# Substitutions in a Minibinder Against an Hpt Domain-Containing Protein

The target is an Hpt domain-containing protein from Ruficoccus; the sequence shown may be one domain of it.

Target sequence: MSDQLIAQESALFSLSPELELLDQEQIDLLTEASESDPAFMREIVDTFRGESGSKLEQIATSAAAHDPSALRPGIHFIAGSAANTGLLRLSELCRRIEEQIDGGVFTAYDAVPALVRFEHDRALEAIERKIG

Starting binder sequence, the first reference: MSPRERLRERKRIHRVLIKEFAGRRNRLRVALQEARPEELGQIAEDLRAFMALLQRHMDEPDATRSFRGVLAAFSTAAQNLLDAAEERMRTGN

Co-folded model of the target and the binder:
């Protein structure tokens, strides 16, 4: 996805270019927790990866169908699970998509699958680098 | 106590709690790994109690977004252990 297309699609959801990928305060707390629970951080990231991957497919199908009732649950799931994992930018993107769906005037279906996958993949890249 | 001092103290308390929760989750993980079949029921009960404890702290008025997110992550990890314990109980292993 080109930088210009990403910026255009992010602007549809009012997503600031300056918003960080990771919630550093939360990642620091999760990392400190791993001192007492060594399996914890890897388990959380792996759980997110597995569950979010299946949701991305559901999101793509629902967005192609222009079906907001089918789209919202997958978006809501990623918003929550990304937030719990410290994936700030991805969570905020999904939250804003959900807000537009709930606002009843949602037309940006074509932008959703590619943008959510782009932010999802770079969120995972970023957190994998942190736990490395 | 100034507002900055109160924030620092709250963050310190949250870190202490997170260390305690991490230790408990890890002990439950090890207990499940080492469990005989007759011990699985108690471990599942302990996991449910732990998840209830996490929820009570997440519901506190002074819980921050970051603290709540970490506790939700522990609840996810505990649910994974609970699912595994319940599967072993169904299979008799």
């Amino acid at each position: 996805m080109s930088d210009q297309l990403i910026a255009q699609e992010s602007a549809l959801f009012s997503l600031s270019p300056e918003l960080e990928l990771l919630d550093q305060e939360q990642i620091d707390l999760l990392t400190e927790a791993s001192e007492s629970d060594p399996a914890f951080m890897r388990e959380i990231v792996d759980t997110f990866r597995g569950e979010s991957g299946s949701k991305l497919e559901q999101i793509a199908t629902s967005a192609a169908a222009h079906d907001p009732s089918a789209l919202r649950p997958g978006i809501h799931f990623i918003a929550g699970s990304a937030a719990n994992t410290g994936l700030l930018r991805l969570s905020e993107l999904c939250r804003r998509i959900e807000e537009q769906i709930d606002g009843g005037v949602f037309t940006a279906y074509d932008a959703v699958p590619a943008l959510v996958r782009f932010e999802h993949d770079r969120a995972l890249e970023a957190i994998e680098r942190k736990i490395g | 106590m100034s507002p900055r001092e109160r924030l620092r103290e709250r963050k310190r308390i949250h870190r202490v709690l997170i260390k305690e929760f991490a230790g408990r989750r890890n002990r439950l993980r090890v207990a499940l790994q080492e469990a005989r079949p007759e011990e699985l029921g108690q471990i599942a009960e302990d996991l449910r109690a732990f998840m209830a404890l996490l929820q009570r702290h997440m519901d506190e008025p002074d819980a921050t977004r970051s603290f709540r997110g970490v506790l939700a992550a522990f609840s996810t990890a505990a649910q994974n252990l609970l699912d595994a314990a319940e599967e072993r109980m169904r299979t008799g292993n």

The structures here are modelled, and whether a substitution strengthens, weakens or preserves binding is likewise judged by computation, not by measurement.

## Trial 1: R15I+I18Q+N26A

All three positions lie on the binder's helix 1. In the reference, R15 rests against target L29 and forms a salt bridge with target E32. I18 sits against L29 and A33, and N26 contacts D37.

In comparison to the reference, the binder carrying R15I+I18Q+N26A shows a large predicted loss of affinity for the target. The modelled pose itself changes. I15 has no lasting contact with the target, Q18 now hydrogen-bonds to N84, and A26 makes only marginal contacts. A likely factor is that isoleucine, being uncharged, cannot replace arginine's salt bridge with E32, though the three effects cannot be separated. The reference is unchanged.

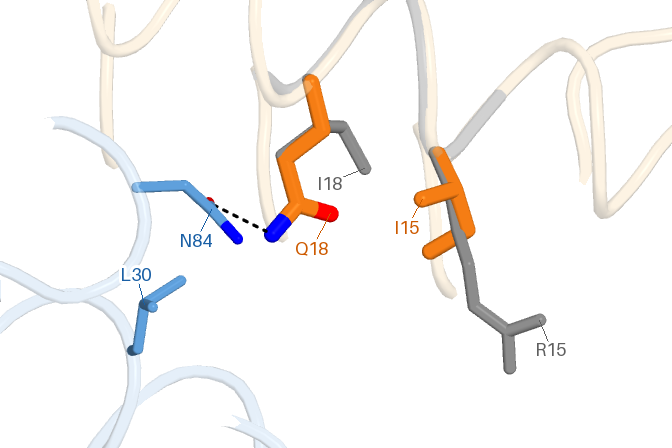
Close-up of R15I and I18Q with the old binder laid onto the new pose: old side chains gray, new ones orange, and target residues L30 and N84 blue. In every panel, a dashed line is a polar contact in that particular model; only those that persist from model to model count as bonds in the text.

## Trial 2: R25K+F74W

R25, on helix 1, forms salt bridges with target D37 and E43. F74, on helix 3, lies against A33 and F40.

Relative to the reference, R25K+F74W makes the binder a poorer predicted binder of the target. Yet K25 keeps both salt bridges, and W74 keeps both of its predecessor's contacts while adding a hydrogen bond to D37. S66 also gains hydrogen bonds to Q26. Among the neighbors, V70 trades L30 for F40, A72 loses N84 and A77 loses F40. Tryptophan's greater size may disturb this packing, but the contacts alone do not settle the matter. The reference stays as it was.

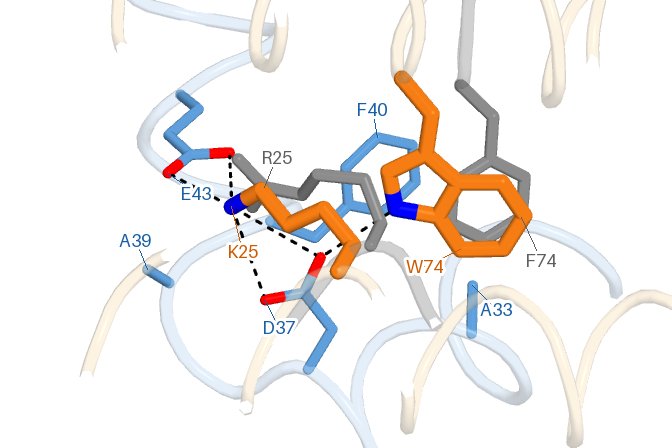
Close-up of R25K and F74W with target residues A33, D37, A39, F40 and E43.

## Trial 3: R15D+A77K

This trial returns to R15, with its contact to L29 and its salt bridge to E32, and pairs it with A77 on helix 3, which touches F40.

Here is the call for R15D+A77K: predicted binding is down, and by a wide margin. The model does not settle on a reliable placement, so no new contacts can be read. One plausible problem is charge: R15D puts an acid where the reference has a base facing the acidic E32. The share owed to A77K remains unknown, and the reference is kept.

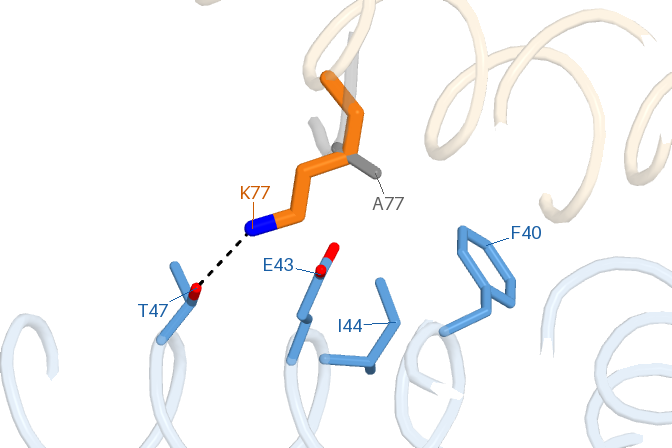
Close-up of A77K with target residues F40, E43, I44 and T47.

## Trial 4: K11I+V70A+A72Y

K11, on helix 1, forms a salt bridge with target E25. On helix 3, V70 lies against L29 and L30, and A72 touches N84.

In comparison to the reference, the binder carrying K11I+V70A+A72Y shows a large predicted loss of affinity for the target. I11 finds no stable partner. A70 still reaches both leucines and Y72 still meets N84, while around them A22 loses S36, N26 loses D37, and R29 exchanges A39 for a salt bridge with D37. R25 adds a contact with F40. The smaller alanine at 70 probably offers less nonpolar surface to L29 and L30, but no single substitution can be blamed. The reference does not change.

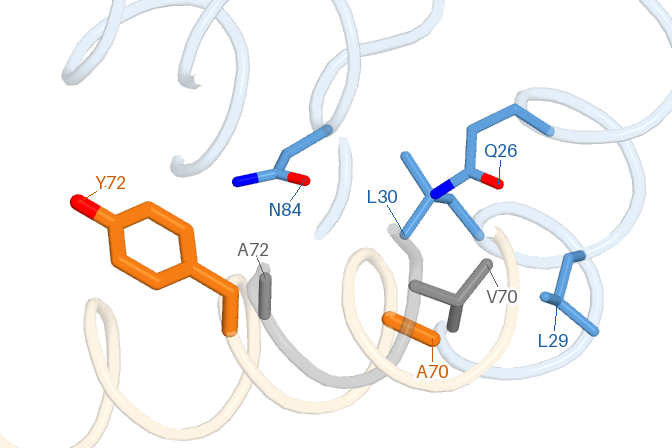
Close-up of V70A and A72Y with target residues Q26, L29, L30 and N84.

## Trial 5: K19L+A73W+F74Y

K19, on helix 1, has only slight contact with E35 and S36. A73, on helix 3, sits against F40 and I44, next to F74 with its contacts to A33 and F40.

Relative to the reference, K19L+A73W+F74Y makes the binder a much poorer predicted binder of the target. The modelled complex is too uncertain to yield contacts. The largest change in size is at 73, where tryptophan replaces a small alanine already in contact with the target, so crowding is a reasonable suspicion. The reference carries on unaltered.

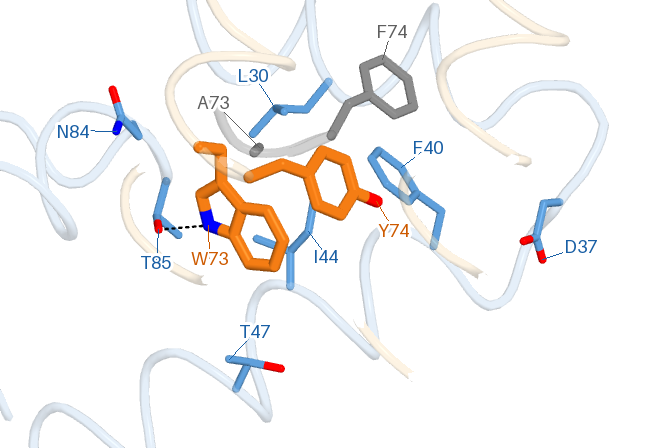
Close-up of A73W and F74Y with target residues L30, D37, F40, I44, T47, N84 and T85.

## Trial 6: A22N+G69V+F74W

A22, on helix 1, rests against A33 and S36. G69, on helix 3, makes slight contact with Q26 and N84, and F74 again covers A33 and F40.

Here is the call for A22N+G69V+F74W: predicted binding is sharply down. No dependable pose emerges, so the fate of each contact is unknown. A22N may contribute by placing a polar side chain where a small nonpolar one met A33, but the trial does not isolate it. The reference remains in place.

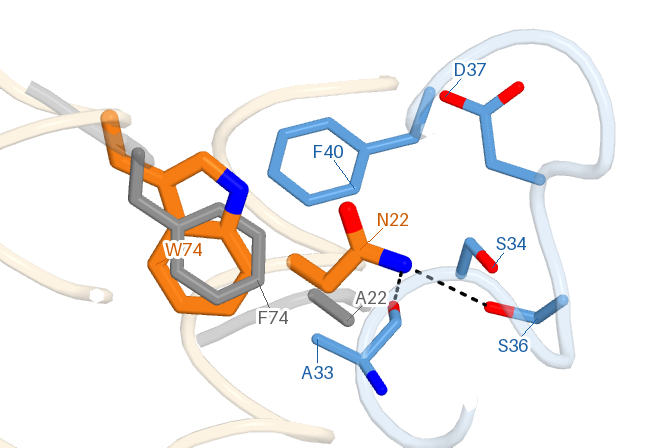
Close-up of A22N and F74W with target residues A33, S34, S36, D37 and F40.

## Trial 7: I18Y+G69A+F74W

I18 contacts L29 and A33 from helix 1. G69 lies close to Q26 and N84 without much contact, and F74 meets A33 and F40.

In comparison to the reference, the binder carrying I18Y+G69A+F74W shows a large loss of affinity for the target, as computed. Again the model offers no trustworthy arrangement. Tyrosine is bulkier than isoleucine and carries a polar hydroxyl, which may suit the nonpolar L29 and A33 less well. F74W is present too, so the cause stays open. The reference is retained.

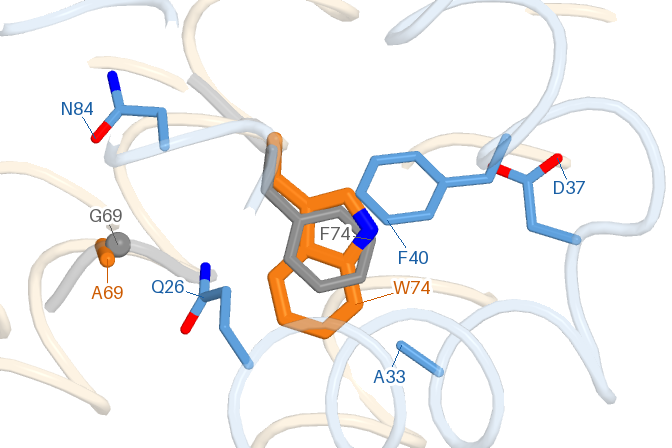
Close-up of G69A and F74W with target residues Q26, A33, D37, F40 and N84.

## Trial 8: K19R+N26K

Both positions are on helix 1: K19 grazes E35 and S36, while N26 touches D37.

Relative to the reference, K19R+N26K makes the binder an equivalent binder of the target, by prediction. R19 forms a salt bridge with E32. K26 keeps its contact with D37 and hydrogen-bonds to the backbone of S36. R25 gains F40, and R29 gains a salt bridge with D37 but gives up A39. A22 loses S36, and A73 loses F40. The new polar contacts of these basic side chains may simply be offset by the lost packing. The substitutions are not carried forward.

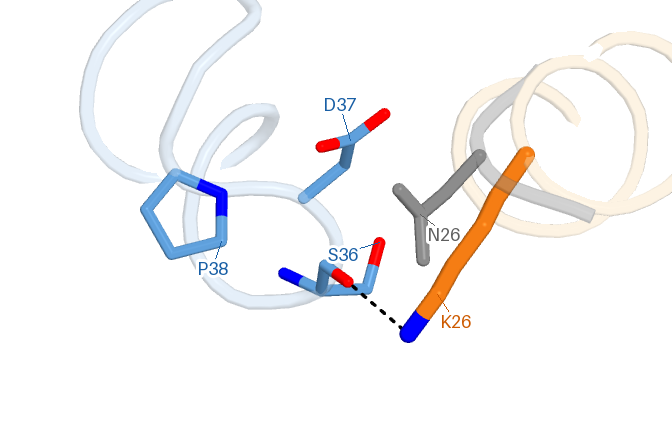
Close-up of N26K with target residues S36, D37 and P38.

## Trial 9: K11F+A22L

K11 holds its salt bridge with E25, and A22 sits against A33 and S36, both from helix 1.

Here is the call for K11F+A22L: predicted binding is far down. The model gives no firm position for either new side chain. Leucine is considerably larger than the alanine it replaces beside A33 and S36, so a poor fit there is possible, though K11F changes at the same time. The reference holds.

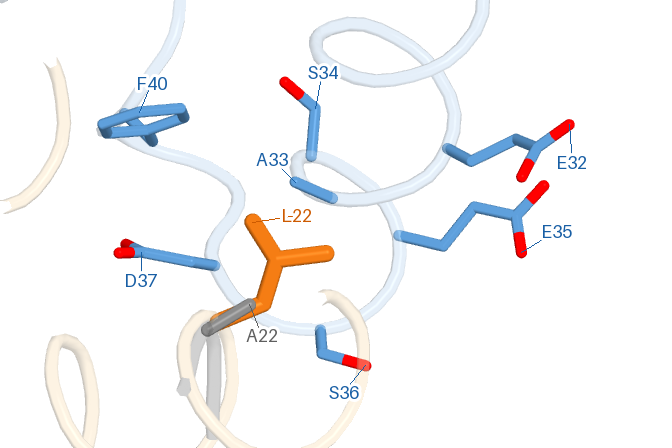
Close-up of A22L with the variant laid onto the earlier design's pose, showing target residues E32, A33, S34, E35, S36, D37 and F40.

## Trial 10: S66K+A73N

Both positions are on helix 3. S66 touches E25 and Q26, and A73 lies against F40 and I44.

In comparison to the reference, the binder carrying S66K+A73N shows a predicted gain in affinity for the target. K66 keeps the contacts with E25 and Q26, adds a salt bridge with D23, and hydrogen-bonds to Q26 through its own backbone. N73 retains F40 and I44, reaches L30, and its side chain hydrogen-bonds to the backbone of N84. T76 gains T47, while I18 loses L29, A72 loses N84 and N80 loses its hydrogen bond to E43. Asparagine's polar amide probably helps by adding a hydrogen bond without giving up the existing contacts, but the credit is shared. Both substitutions enter the new reference.

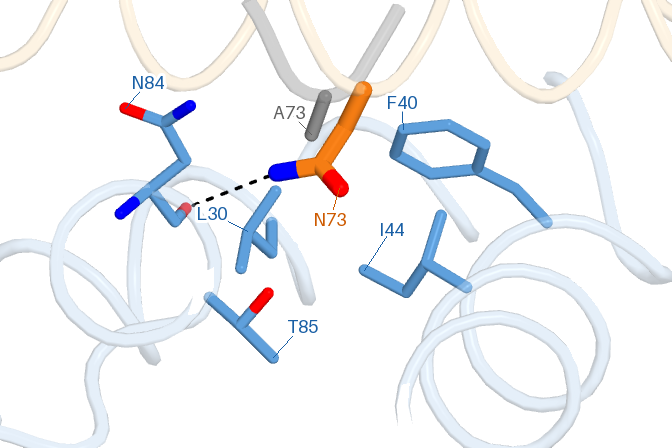
Close-up of A73N with target residues L30, F40, I44, N84 and T85.

## Trial 11: R25Y+N26Q+A77V

In the new reference, R25 still forms salt bridges with D37 and E43, N26 touches D37, and A77 meets F40.

Relative to the reference, R25Y+N26Q+A77V makes the binder an equivalent binder of the target in the prediction. Y25 gives up both salt bridges and rests on F40. Q26 keeps D37, and V77 extends from F40 to E43 and I44. R29 forms a salt bridge with D37, N80 hydrogen-bonds to E43, and A22 loses S36. Aromatic contact with F40 may compensate for the charge lost at 25. None of the three is carried forward.

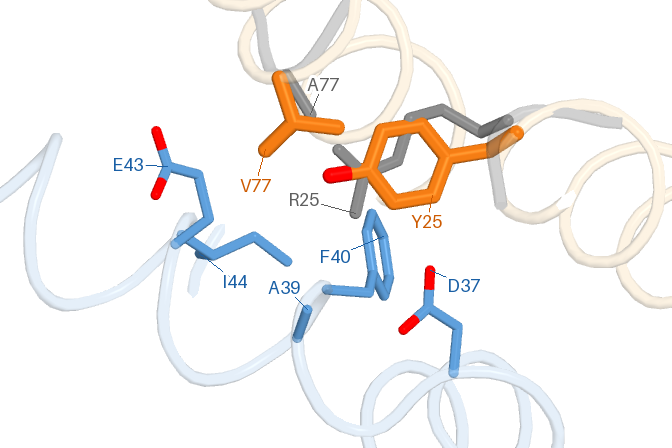
Close-up of R25Y and A77V with target residues D37, A39, F40, E43 and I44.

## Trial 12: K19H+G23Y+N26D

These are all helix 1 positions. K19 and G23 have only passing contact with S36, while N26 touches D37.

Here is the call for K19H+G23Y+N26D: predicted binding is down by a large margin. The arrangement at the interface cannot be assigned with confidence. N26D places one acid near another, D37, and repulsion between like charges is a plausible contributor, alongside whatever the other two changes do. The reference stands.

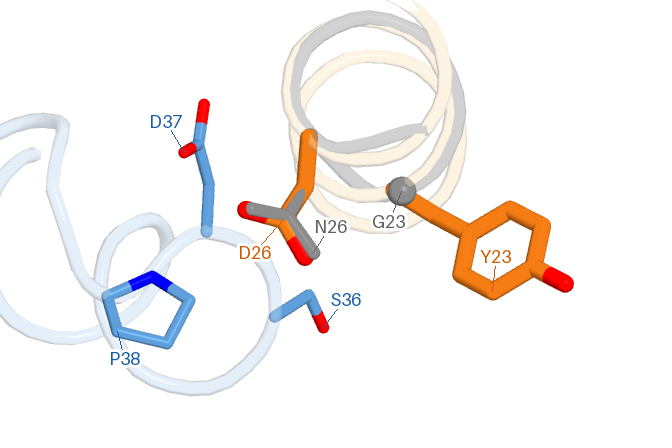
Close-up of G23Y and N26D with the variant laid onto the earlier design's pose, showing target residues S36, D37 and P38.

## Trial 13: R25L+N26H+F74L

R25 forms salt bridges with D37 and E43, and N26 contacts D37. F74, in the current reference, touches F40 alone.

In comparison to the reference, the binder carrying R25L+N26H+F74L shows a predicted gain in affinity for the target. L25 lies against D37 and F40. H26 touches S36 and D37 and hydrogen-bonds to D37, while L74 preserves the F40 contact. R29 now forms salt bridges with both D37 and E43, and the backbone of K19 hydrogen-bonds to S36. A22 loses S36. Leucine at 25 probably suits F40 because both are nonpolar, while R29 takes over the pairing with the acids. The three changes are not separated, and all join the reference.

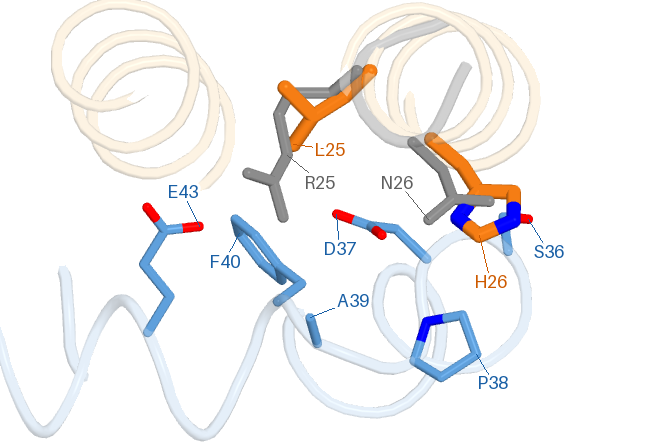
Close-up of R25L and N26H with target residues S36, D37, P38, A39, F40 and E43.

## Trial 14: K11A+A22L

K11 keeps its salt bridge with E25 in the updated reference, and A22 now contacts only A33.

Relative to the reference, K11A+A22L makes the binder a poorer predicted binder of the target. A11 has no persistent contact. L22 keeps A33 and adds F40, but the K19 backbone loses its hydrogen bond to S36, and L25 loses D37. The larger side chain at 22 may disturb its neighbors, although K11A could also matter. The reference is not replaced.

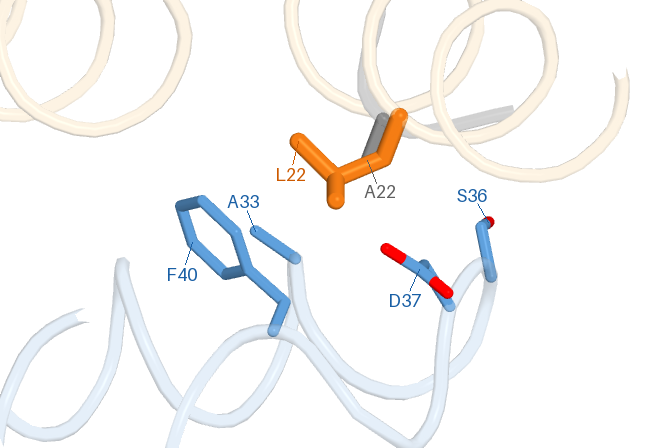
Close-up of A22L with target residues A33, S36, D37 and F40.

## Trial 15: K11E+K66M

K11 pairs with E25. K66 pairs with D23, touches E25 and Q26, and hydrogen-bonds to Q26 through its backbone.

Here is the call for K11E+K66M: predicted binding is flat. E11 makes no durable contact. M66 loses the salt bridge but keeps E25, Q26 and the backbone hydrogen bond, and it adds L29. Methionine's long nonpolar side chain may make up for the missing charge by meeting L29. Neither substitution is adopted.

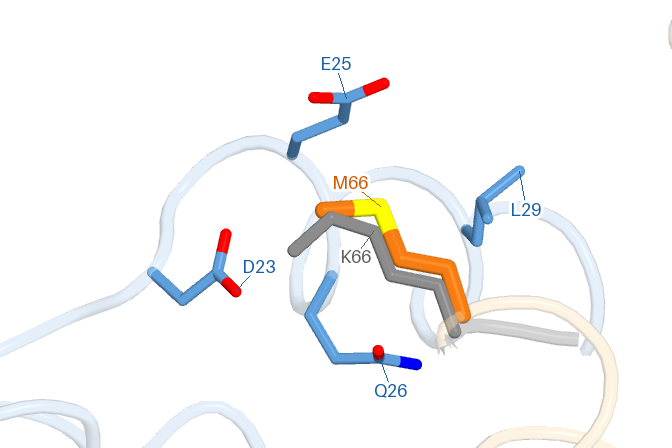
Close-up of K66M with target residues D23, E25, Q26 and L29.

## Trial 16: A72D+N73I

A72 is only marginally in contact with N84. N73 touches L30, F40 and I44, and its side chain hydrogen-bonds to the backbone of N84.

In comparison to the reference, the binder carrying A72D+N73I shows a predicted loss of affinity for the target. D72 hydrogen-bonds to N84. I73 keeps all three nonpolar neighbors and touches N84, but its side chain cannot hydrogen-bond, which is a likely part of the cost. Elsewhere, L25 loses D37, T76 loses T47 and A77 loses F40. The reference is left alone.

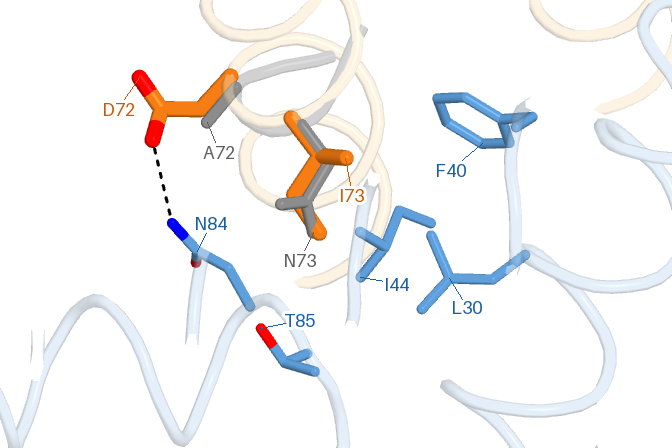
Close-up of A72D and N73I with target residues L30, F40, I44, N84 and T85.

## Trial 17: G23Q+H26V+A77R

G23 makes minor contact with S36. H26 touches S36 and D37 and hydrogen-bonds to D37, and A77 rests against F40.

Relative to the reference, G23Q+H26V+A77R makes the binder a much poorer binder of the target, according to the prediction. Q23 still does little. V26 keeps only its contact with D37. R77 keeps F40, pairs with E43 and hydrogen-bonds to T47. R15 gains contact with E32, I18 gains L29, and K19 gains a salt bridge with E35. Against this, the K19 backbone loses S36, and L25 loses both D37 and F40. Valine's side chain cannot restore the hydrogen bond to D37, a probable part of the loss. The reference is unchanged.

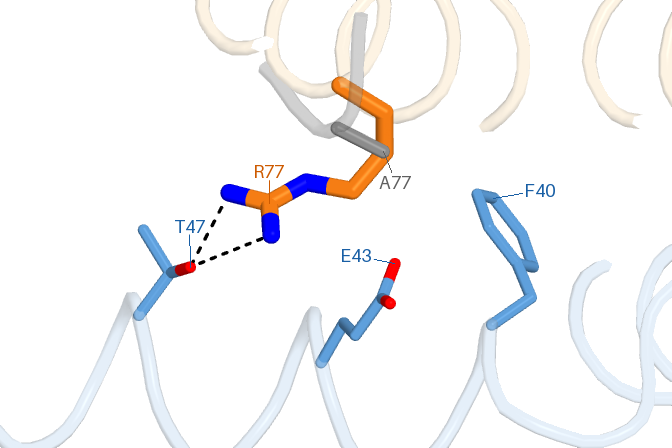
Close-up of A77R with target residues F40, E43 and T47.

## The best design

The overall best is the binder from trial 13, which carries R25L+N26H+S66K+A73N+F74L. It is predicted to be a far better binder than the starting design, and its interface is modelled with confidence.

Final binder sequence: MSPRERLRERKRIHRVLIKEFAGRLHRLRVALQEARPEELGQIAEDLRAFMALLQRHMDEPDATRKFRGVLANLSTAAQNLLDAAEERMRTGN

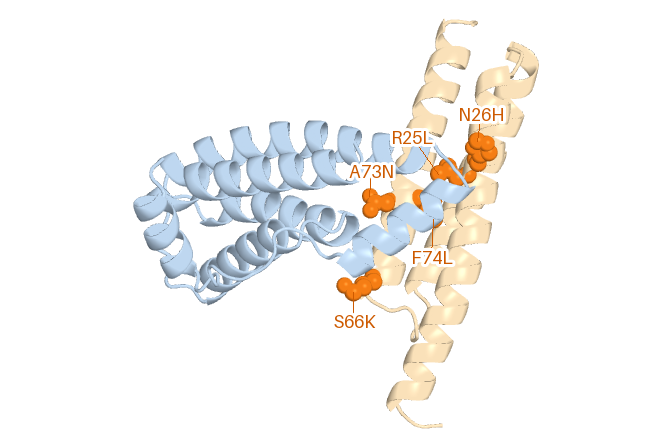
The whole final complex, with the target pale blue, the binder pale orange, and the side chains that differ from the start shown as orange spheres.

## What this target wants from a binder

The predictions favor two helices that combine nonpolar contact with well-placed polar groups. On helix 1, keep R15 for L29 and E32, and keep I18 as a nonpolar contact for A33; every variant that changes either fares far worse, though always with other substitutions present. Keep position 22 small, since asparagine and leucine appear only in losing combinations. Leucine at 25 suits F40, provided that R29 is there to pair with D37 and E43. Position 26 favors a side chain able to hydrogen-bond with D37, such as histidine; lysine and glutamine appear in neutral trials, aspartate and valine in losing ones.

On helix 3, a long side chain suits position 66: lysine is in the best design, and methionine appears in a neutral pair. V70 covers L29 and L30. Asparagine at 73 combines contact with L30, F40 and I44 with a hydrogen bond to the backbone of N84. Leucine at 74 is in the best design, while tryptophan there loses in all three of its combinations. At 77, keep a modest nonpolar residue against F40: valine appears in a neutral trial, lysine and arginine in losing ones. N80, never varied, hydrogen-bonds to E43 and T47.

The K11 salt bridge with E25 looks less essential, because a neutral trial does without it. What the predictions advise against is bulk at 22 or 73, and new acids near E32 or D37. They also suggest that extra salt bridges do not rescue a design that loses its contacts around F40 and D37.